Designing an antibody Fv against HemY

The target was the heme biosynthesis protein HemY from a Tissierellia bacterium, possibly just one domain of it: MLINTTKETVDEIKKVIEEYPEEGSCVRIFLAGMGCSGPAFGLALDERGEKDLYYESEGQGFVMESSFYEEYGDFNIEYADGGYIVRPVNAPAAFNGCASCAGGCN

The starting Fv, with VH and VL each numbered sequentially, was: VH: QVQLVQSGGGLVQPGGSLRVSCAASGFTFSEYWMDWVRQAPGKGFEWVGRSGGQANGDTTEYAASVRGRFTISRHTSEDLLYLELNTVKTEDTAVYFCARGQGDFGGIPRPSKGLDIWGQGTMVTVSS VL: DIQMTQSPSSVSASVGDRVIITCRASQGRYKYLAWYQQKPGRAPRLLIYDASKLQSGVPSRFSGRGSGTEFTLTINSLQPEDFATYYCQQLYRYPLTFGGGTKVEIK

Predicted complex (target, then binder):
Amino acid sequence: MLINTTKETVDEIKKVIEEYPEEGSCVRIFLAGMGCSGPAFGLALDERGEKDLYYESEGQGFVMESSFYEEYGDFNIEYADGGYIVRPVNAPAAFNGCASCAGGCN
Amino acid sequence: QVQLVQSGGGLVQPGGSLRVSCAASGFTFSEYWMDWVRQAPGKGFEWVGRSGGQANGDTTEYAASVRGRFTISRHTSEDLLYLELNTVKTEDTAVYFCARGQGDFGGIPRPSKGLDIWGQGTMVTVSS
Amino acid sequence: DIQMTQSPSSVSASVGDRVIITCRASQGRYKYLAWYQQKPGRAPRLLIYDASKLQSGVPSRFSGRGSGTEFTLTINSLQPEDFATYYCQQLYRYPLTFGGGTKVEIK
Repeated sequence: MLINTTKETVDEIKKVIEEYPEEGSCVRIFLAGMGCSGPAFGLALDERGEKDLYYESEGQGFVMESSFYEEYGDFNIEYADGGYIVRPVNAPAAFNGCASCAGGCN
Repeated sequence: QVQLVQSGGGLVQPGGSLRVSCAASGFTFSEYWMDWVRQAPGKGFEWVGRSGGQANGDTTEYAASVRGRFTISRHTSEDLLYLELNTVKTEDTAVYFCARGQGDFGGIPRPSKGLDIWGQGTMVTVSS
Repeated sequence: DIQMTQSPSSVSASVGDRVIITCRASQGRYKYLAWYQQKPGRAPRLLIYDASKLQSGVPSRFSGRGSGTEFTLTINSLQPEDFATYYCQQLYRYPLTFGGGTKVEIK
């Protein structure tokens, strides 16, 4: 498992960890839902579980469940414009957009 | 006090449409993921879908049984959550609950704590 | 989809009894499991989250246990207000599926 981050991104994550220390010291990558451009992924504070894959990038631990990694592979994570961009390195070849999305796509 | 108050619902013919509403109060609505869950008469629960908090603003997810037919949306300035039911089928007959999910503070959601606040439920009946 | 198999489907018990309800996931092994109580004509109430953590305001006679694919809800010393239907829910993968329910009835 490889998680590509930046020092700036990790610095922002650590502010959240310091505010909510009881929620965990690791960052979990999960499926947040369907966005306008396909699957939307998010981050959550958590602890490393028994079946989690673990990777440390820029001094921050990241976790994802092994079957989740089998489905989506490695990730890029970047903090920009007050939010996190969480994207698989190996994106699917095609995506049909937001079939059930209430908001507009593209 | 923290609460969700539902409105809307009623009788609709197969293929028709209606909207159910959920009014939030006593908490910062925009910071929470919000879910819809349904319970057919005499049955258990089926998760319908969810809408992300403000940091995940346009993120939604749906159960396969309703994807493409139902739409979850928010009126954030009025603290309202909507479920629009389109192209309804008789199997959509249920009590529909809105529920509060995980918080989305600082752009990173906390781990899921289940659905801690529920609306009172709204009956939707699909019958010809 | 993760199927949640709940057992028993019903149990008859007396006030003061210890009641144990089991929920089995078809896959997964994470702590992301919640337990709910529902009384007829009412919305559910969250009892337990993260498999074992007690929701604020829920009596300590309720406890949750488990990891991997098998989880239990225990009610120590059943009270009259505990006669209800109990549901588990997995919160690990979409769709966020529920168990079929366990009705706890007066013996």

All structures and effects on binding were computed, not measured.

The first mutant, VL Arg93Gln, was predicted to bind worse than the starting design. The change removed a positive charge from CDR-L3, but neither version could be placed on the target with confidence, so no contact explained the difference. The starting design remained the running best.

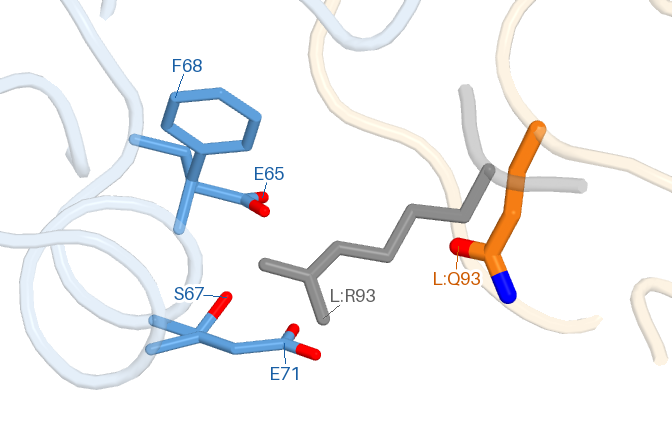
VL Arg93Gln near target Glu65, Ser67, Phe68 and Glu71, with the old side chain in gray, the new one in orange and the target's residues in blue. Only one of the repeated predictions is pictured each time, with dashes for its possible hydrogen bonds; some don't hold up in repeat predictions, and the text doesn't count them.

VH Asn56Tyr, in CDR-H2, came out ahead in the prediction. Where there had been no reliable pose, Tyr56 now lay against target Ala32 and Gly42 and hydrogen-bonded to the backbone of Leu43. Such small residues leave a strand exposed, which probably suited a flat ring with a polar tip. This became the running best.

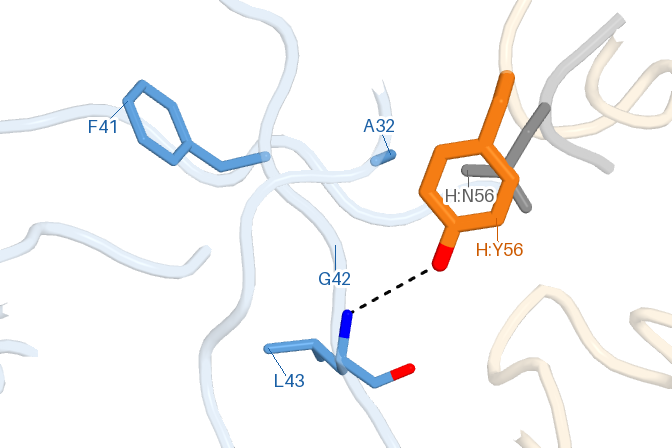
VH Asn56Tyr with target Ala32, Phe41, Gly42 and Leu43.

In CDR-H1, VH Trp33Leu was predicted to bind far more weakly. The tryptophan had rested on target Ala32, and with leucine the complex no longer had a dependable pose. A smaller, branched side chain presumably could not replace the broad indole face, so Trp33 stayed.

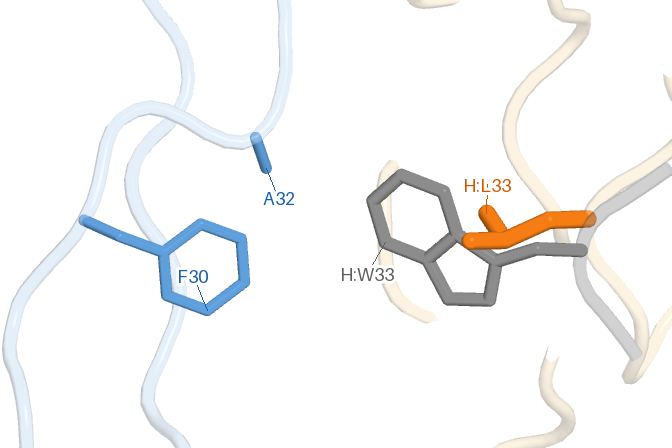
VH Trp33Leu with target Phe30 and Ala32.

VH Pro109Val, in CDR-H3, was computed to be favorable. Proline had packed against target Phe30 and Leu43. Valine packed against Phe30 and Ala44, and its backbone hydrogen-bonded to the backbone of Leu43 and Leu45. Proline has no amide hydrogen to donate, so replacing it likely let the loop pair with this strand. VH Glu61 also gained a hydrogen bond to the backbone of target Met34. Val109 was carried forward.

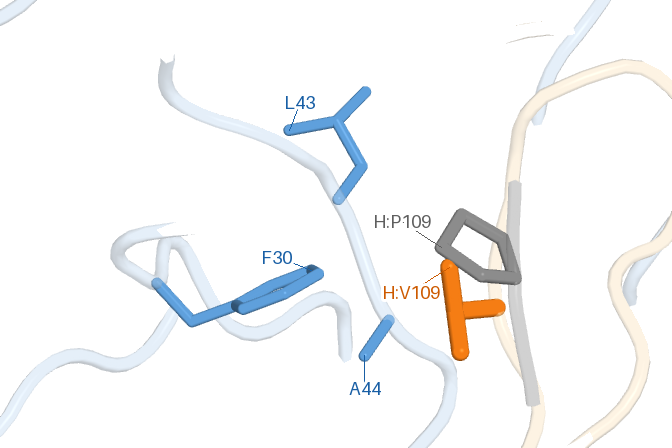
VH Pro109Val with target Phe30, Leu43 and Ala44.

With VL Tyr30Lys, in CDR-L1, the design came out far behind in the prediction. Tyrosine had leaned on target Gly49, whereas lysine brought a positive charge close to target Arg28. Across in VH, Trp33 lost its contact with target Phe30, and Tyr56 and Glu61 lost their hydrogen bonds to the target backbone. Repulsion may have shifted the whole Fv, and Tyr30 was kept.

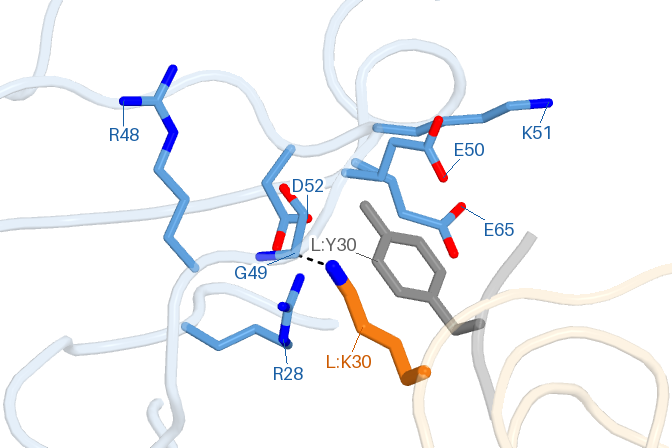
VL Tyr30Lys with target Arg28, Gly49 and their neighbors.

Back in CDR-H3, VH Pro111Asn was predicted to bind worse. Proline had sat against target Glu23 and Leu45, but asparagine only grazed those residues and Ala44, and the hydrogen bond from VH Tyr56 to target Leu43 disappeared. The polar side chain seemed to give up packing without offering anything in return. The running best stood.

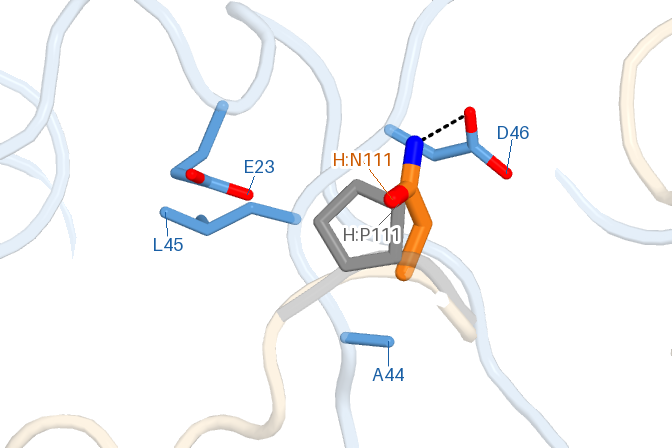
VH Pro111Asn with target Glu23, Ala44, Leu45 and Asp46.

The mutant VH Tyr56Glu was computed to be unfavorable. Glutamate still touched target Ala32, but lacked tyrosine's contact with Gly42 and its hydrogen bond to Leu43. VL Tyr94 also came away from Ala32. New contacts, of VH Glu61 with target Gly33 and VH Arg110 with target Tyr20, evidently did not compensate. The ring appeared to suit this strand better than a flexible acid, and Tyr56 remained.

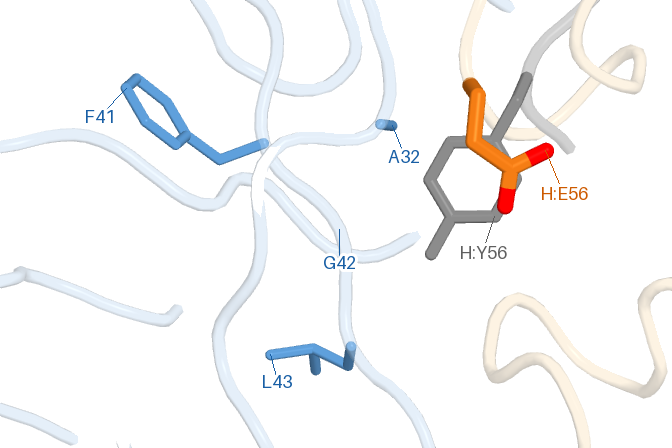
VH Tyr56Glu with target Ala32, Phe41, Gly42 and Leu43.

VH Val109Thr left predicted binding about the same. Threonine, close to valine in shape, preserved both the packing on target Phe30 and Ala44 and the backbone bonds to Leu43 and Leu45. That fitted the idea that the main chain mattered most here. With nothing gained, valine was retained.

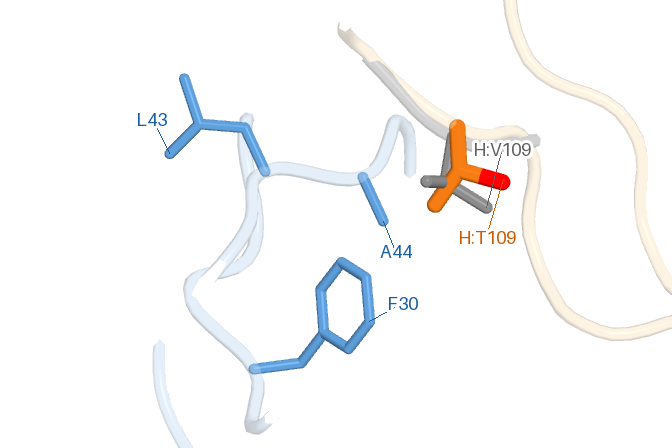
VH Val109Thr with target Phe30, Leu43 and Ala44.

One residue along, VH Arg110Val was predicted to bind more tightly. Arginine had packed against target Glu23 without forming a salt bridge, despite their opposite charges. Valine held that contact and added one with target Tyr20. A compact hydrophobic group probably sat better beside the aromatic ring than a long, charged one. This mutant took over as the running best.

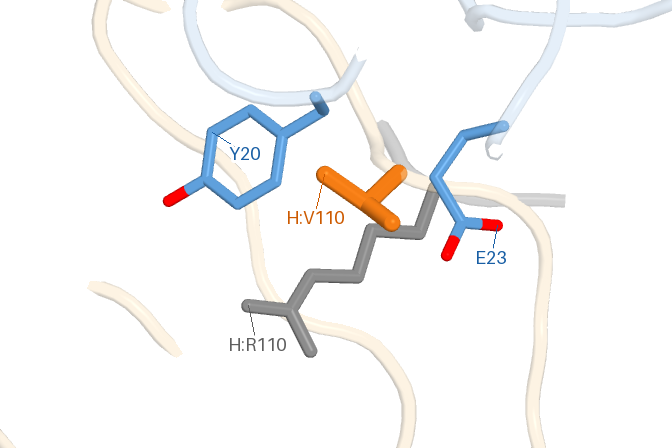
VH Arg110Val with target Tyr20 and Glu23.

VH Pro111Gly came out ahead in the prediction. Proline's packing on target Glu23 and Leu45 gave way to a hydrogen bond from the glycine backbone to Glu23, and VH Phe105 settled onto target Val16 and Glu19 in a helix. Removing proline had not been enough with asparagine, although that was tried before Val110 was in place. Glycine's small size and flexibility may have let the loop reseat itself. It joined the running best.

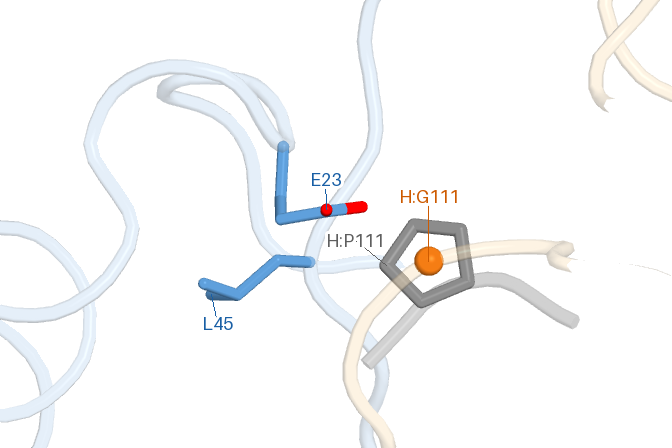
VH Pro111Gly with target Glu23 and Leu45.

Further along CDR-H3, VH Gly114Ala made little difference to predicted binding. Neither residue kept up any contact with the target, and the loop apparently had room for the extra methyl group. Glycine was left in place.

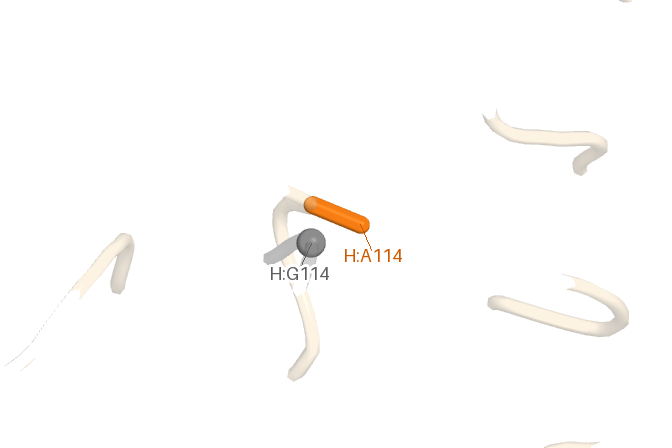
VH Gly114Ala, with no target residue close enough to be drawn.

VH Val109Leu was computed to be roughly neutral. Leucine reproduced valine's contacts with target Phe30 and Ala44 and its backbone pairing with Leu43 and Leu45, while VH Thr59 picked up a contact with target Ala32. Valine, threonine and leucine thus all served, and each has the amide hydrogen that proline lacks. The running best kept Val109.

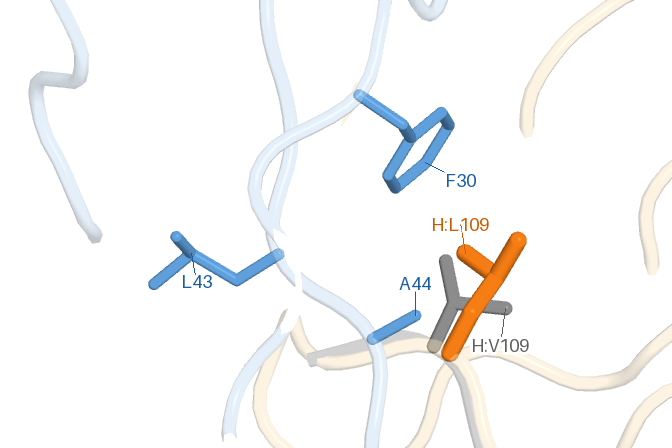
VH Val109Leu with target Phe30, Leu43 and Ala44.

The mutant VH Val110Pro was predicted to bind much worse. In the running best, valine lay against target Tyr20; with proline, no trustworthy pose emerged. Proline is also small and nonpolar, so its rigid backbone was the likelier problem, right beside the strand pairing of Val109. The change was dropped.

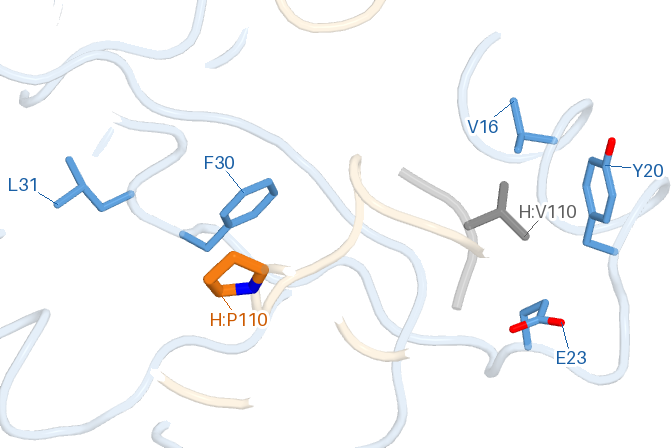
VH Val110Pro, laid onto the earlier design's pose, with target Val16, Tyr20, Glu23, Phe30 and Leu31.

For VH Val110Ile, the prediction was essentially level with the running best. Isoleucine reached beyond target Tyr20 to Glu23 and Leu45, but VH Phe105 lost its contact with target Glu19. The gain and loss may have offset each other; a wider footprint was not in itself an improvement. Val110 stayed.

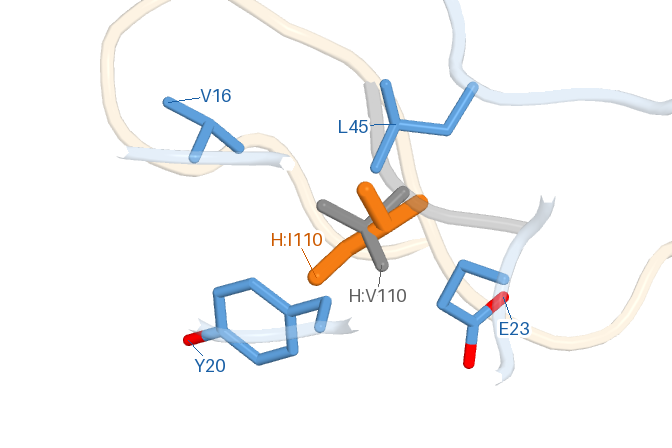
VH Val110Ile with target Val16, Tyr20, Glu23 and Leu45.

In CDR-L1, VL Arg29Gly came out about even in the prediction. Neither arginine nor glycine made a lasting contact with the target. VH Phe105 slipped off target Val16 and Glu19 with no evident penalty, which cautioned against giving those contacts much credit for the gain from Gly111. The change was not adopted.

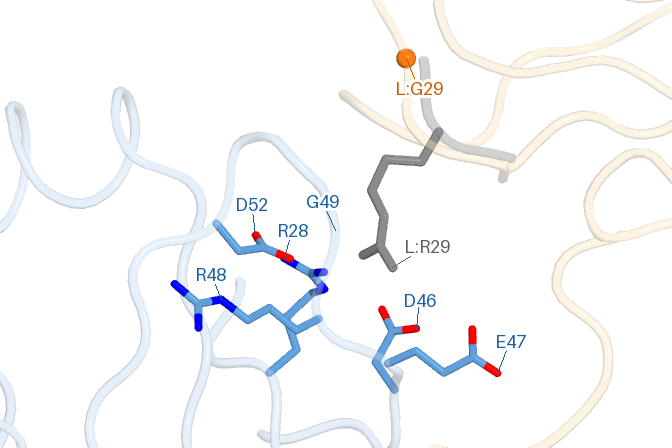
VL Arg29Gly with target Arg28, Asp46, Glu47, Arg48, Gly49 and Asp52.

The best design overall carried VH Asn56Tyr, Pro109Val, Arg110Val and Pro111Gly, with VL unchanged. It was predicted to bind far better than the start, though its modelled interface was only moderately confident. Its sequence was: VH: QVQLVQSGGGLVQPGGSLRVSCAASGFTFSEYWMDWVRQAPGKGFEWVGRSGGQAYGDTTEYAASVRGRFTISRHTSEDLLYLELNTVKTEDTAVYFCARGQGDFGGIVVGSKGLDIWGQGTMVTVSS VL: DIQMTQSPSSVSASVGDRVIITCRASQGRYKYLAWYQQKPGRAPRLLIYDASKLQSGVPSRFSGRGSGTEFTLTINSLQPEDFATYYCQQLYRYPLTFGGGTKVEIK

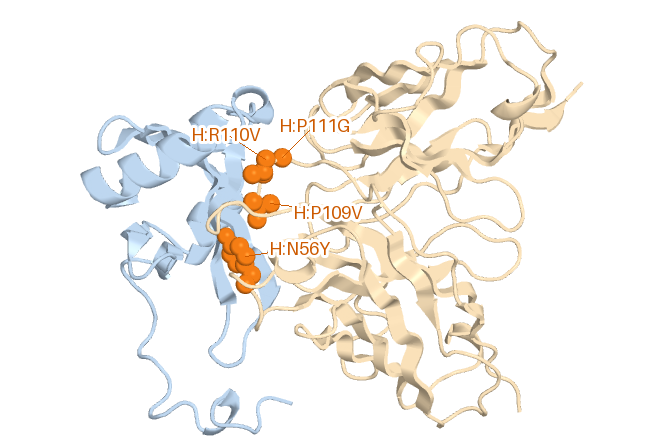
The whole final complex, with the target in pale blue, the binder in pale orange and the side chains that differ from the start as orange spheres.

So what did this target want from a binder? The predictions favored a CDR-H3 able to pair its backbone with target Leu43 and Leu45, using valine, threonine or leucine at VH 109. They favored a branched hydrophobic residue at VH 110, against target Tyr20, and glycine at VH 111, beside target Glu23. Over the strands bearing target Phe30, Ala32 and Gly42, they favored aromatic rings, namely VH Trp33 and Tyr56, and likewise VL Tyr30 near target Gly49.

Other modelled contacts were never varied in the final pose, so their importance remained uncertain. VH Ile108 nestled among target Ile13, Val16, Leu43, Ala44, Leu45 and Tyr84, VH Phe105 lay along the helix, and VH Thr60 paired with the backbone of target Met34. VL supplied much of the polar chemistry, with Lys31 and Tyr32 engaging target Asp46, and Tyr92 and Arg93 engaging target Glu65. That Arg93 salt bridge was consistent with the earlier setback from glutamine.

The predictions argued against proline at VH 109 to 111, leucine at VH 33, glutamate at VH 56, asparagine at VH 111, and a positive charge at VL 30, close to target Arg28.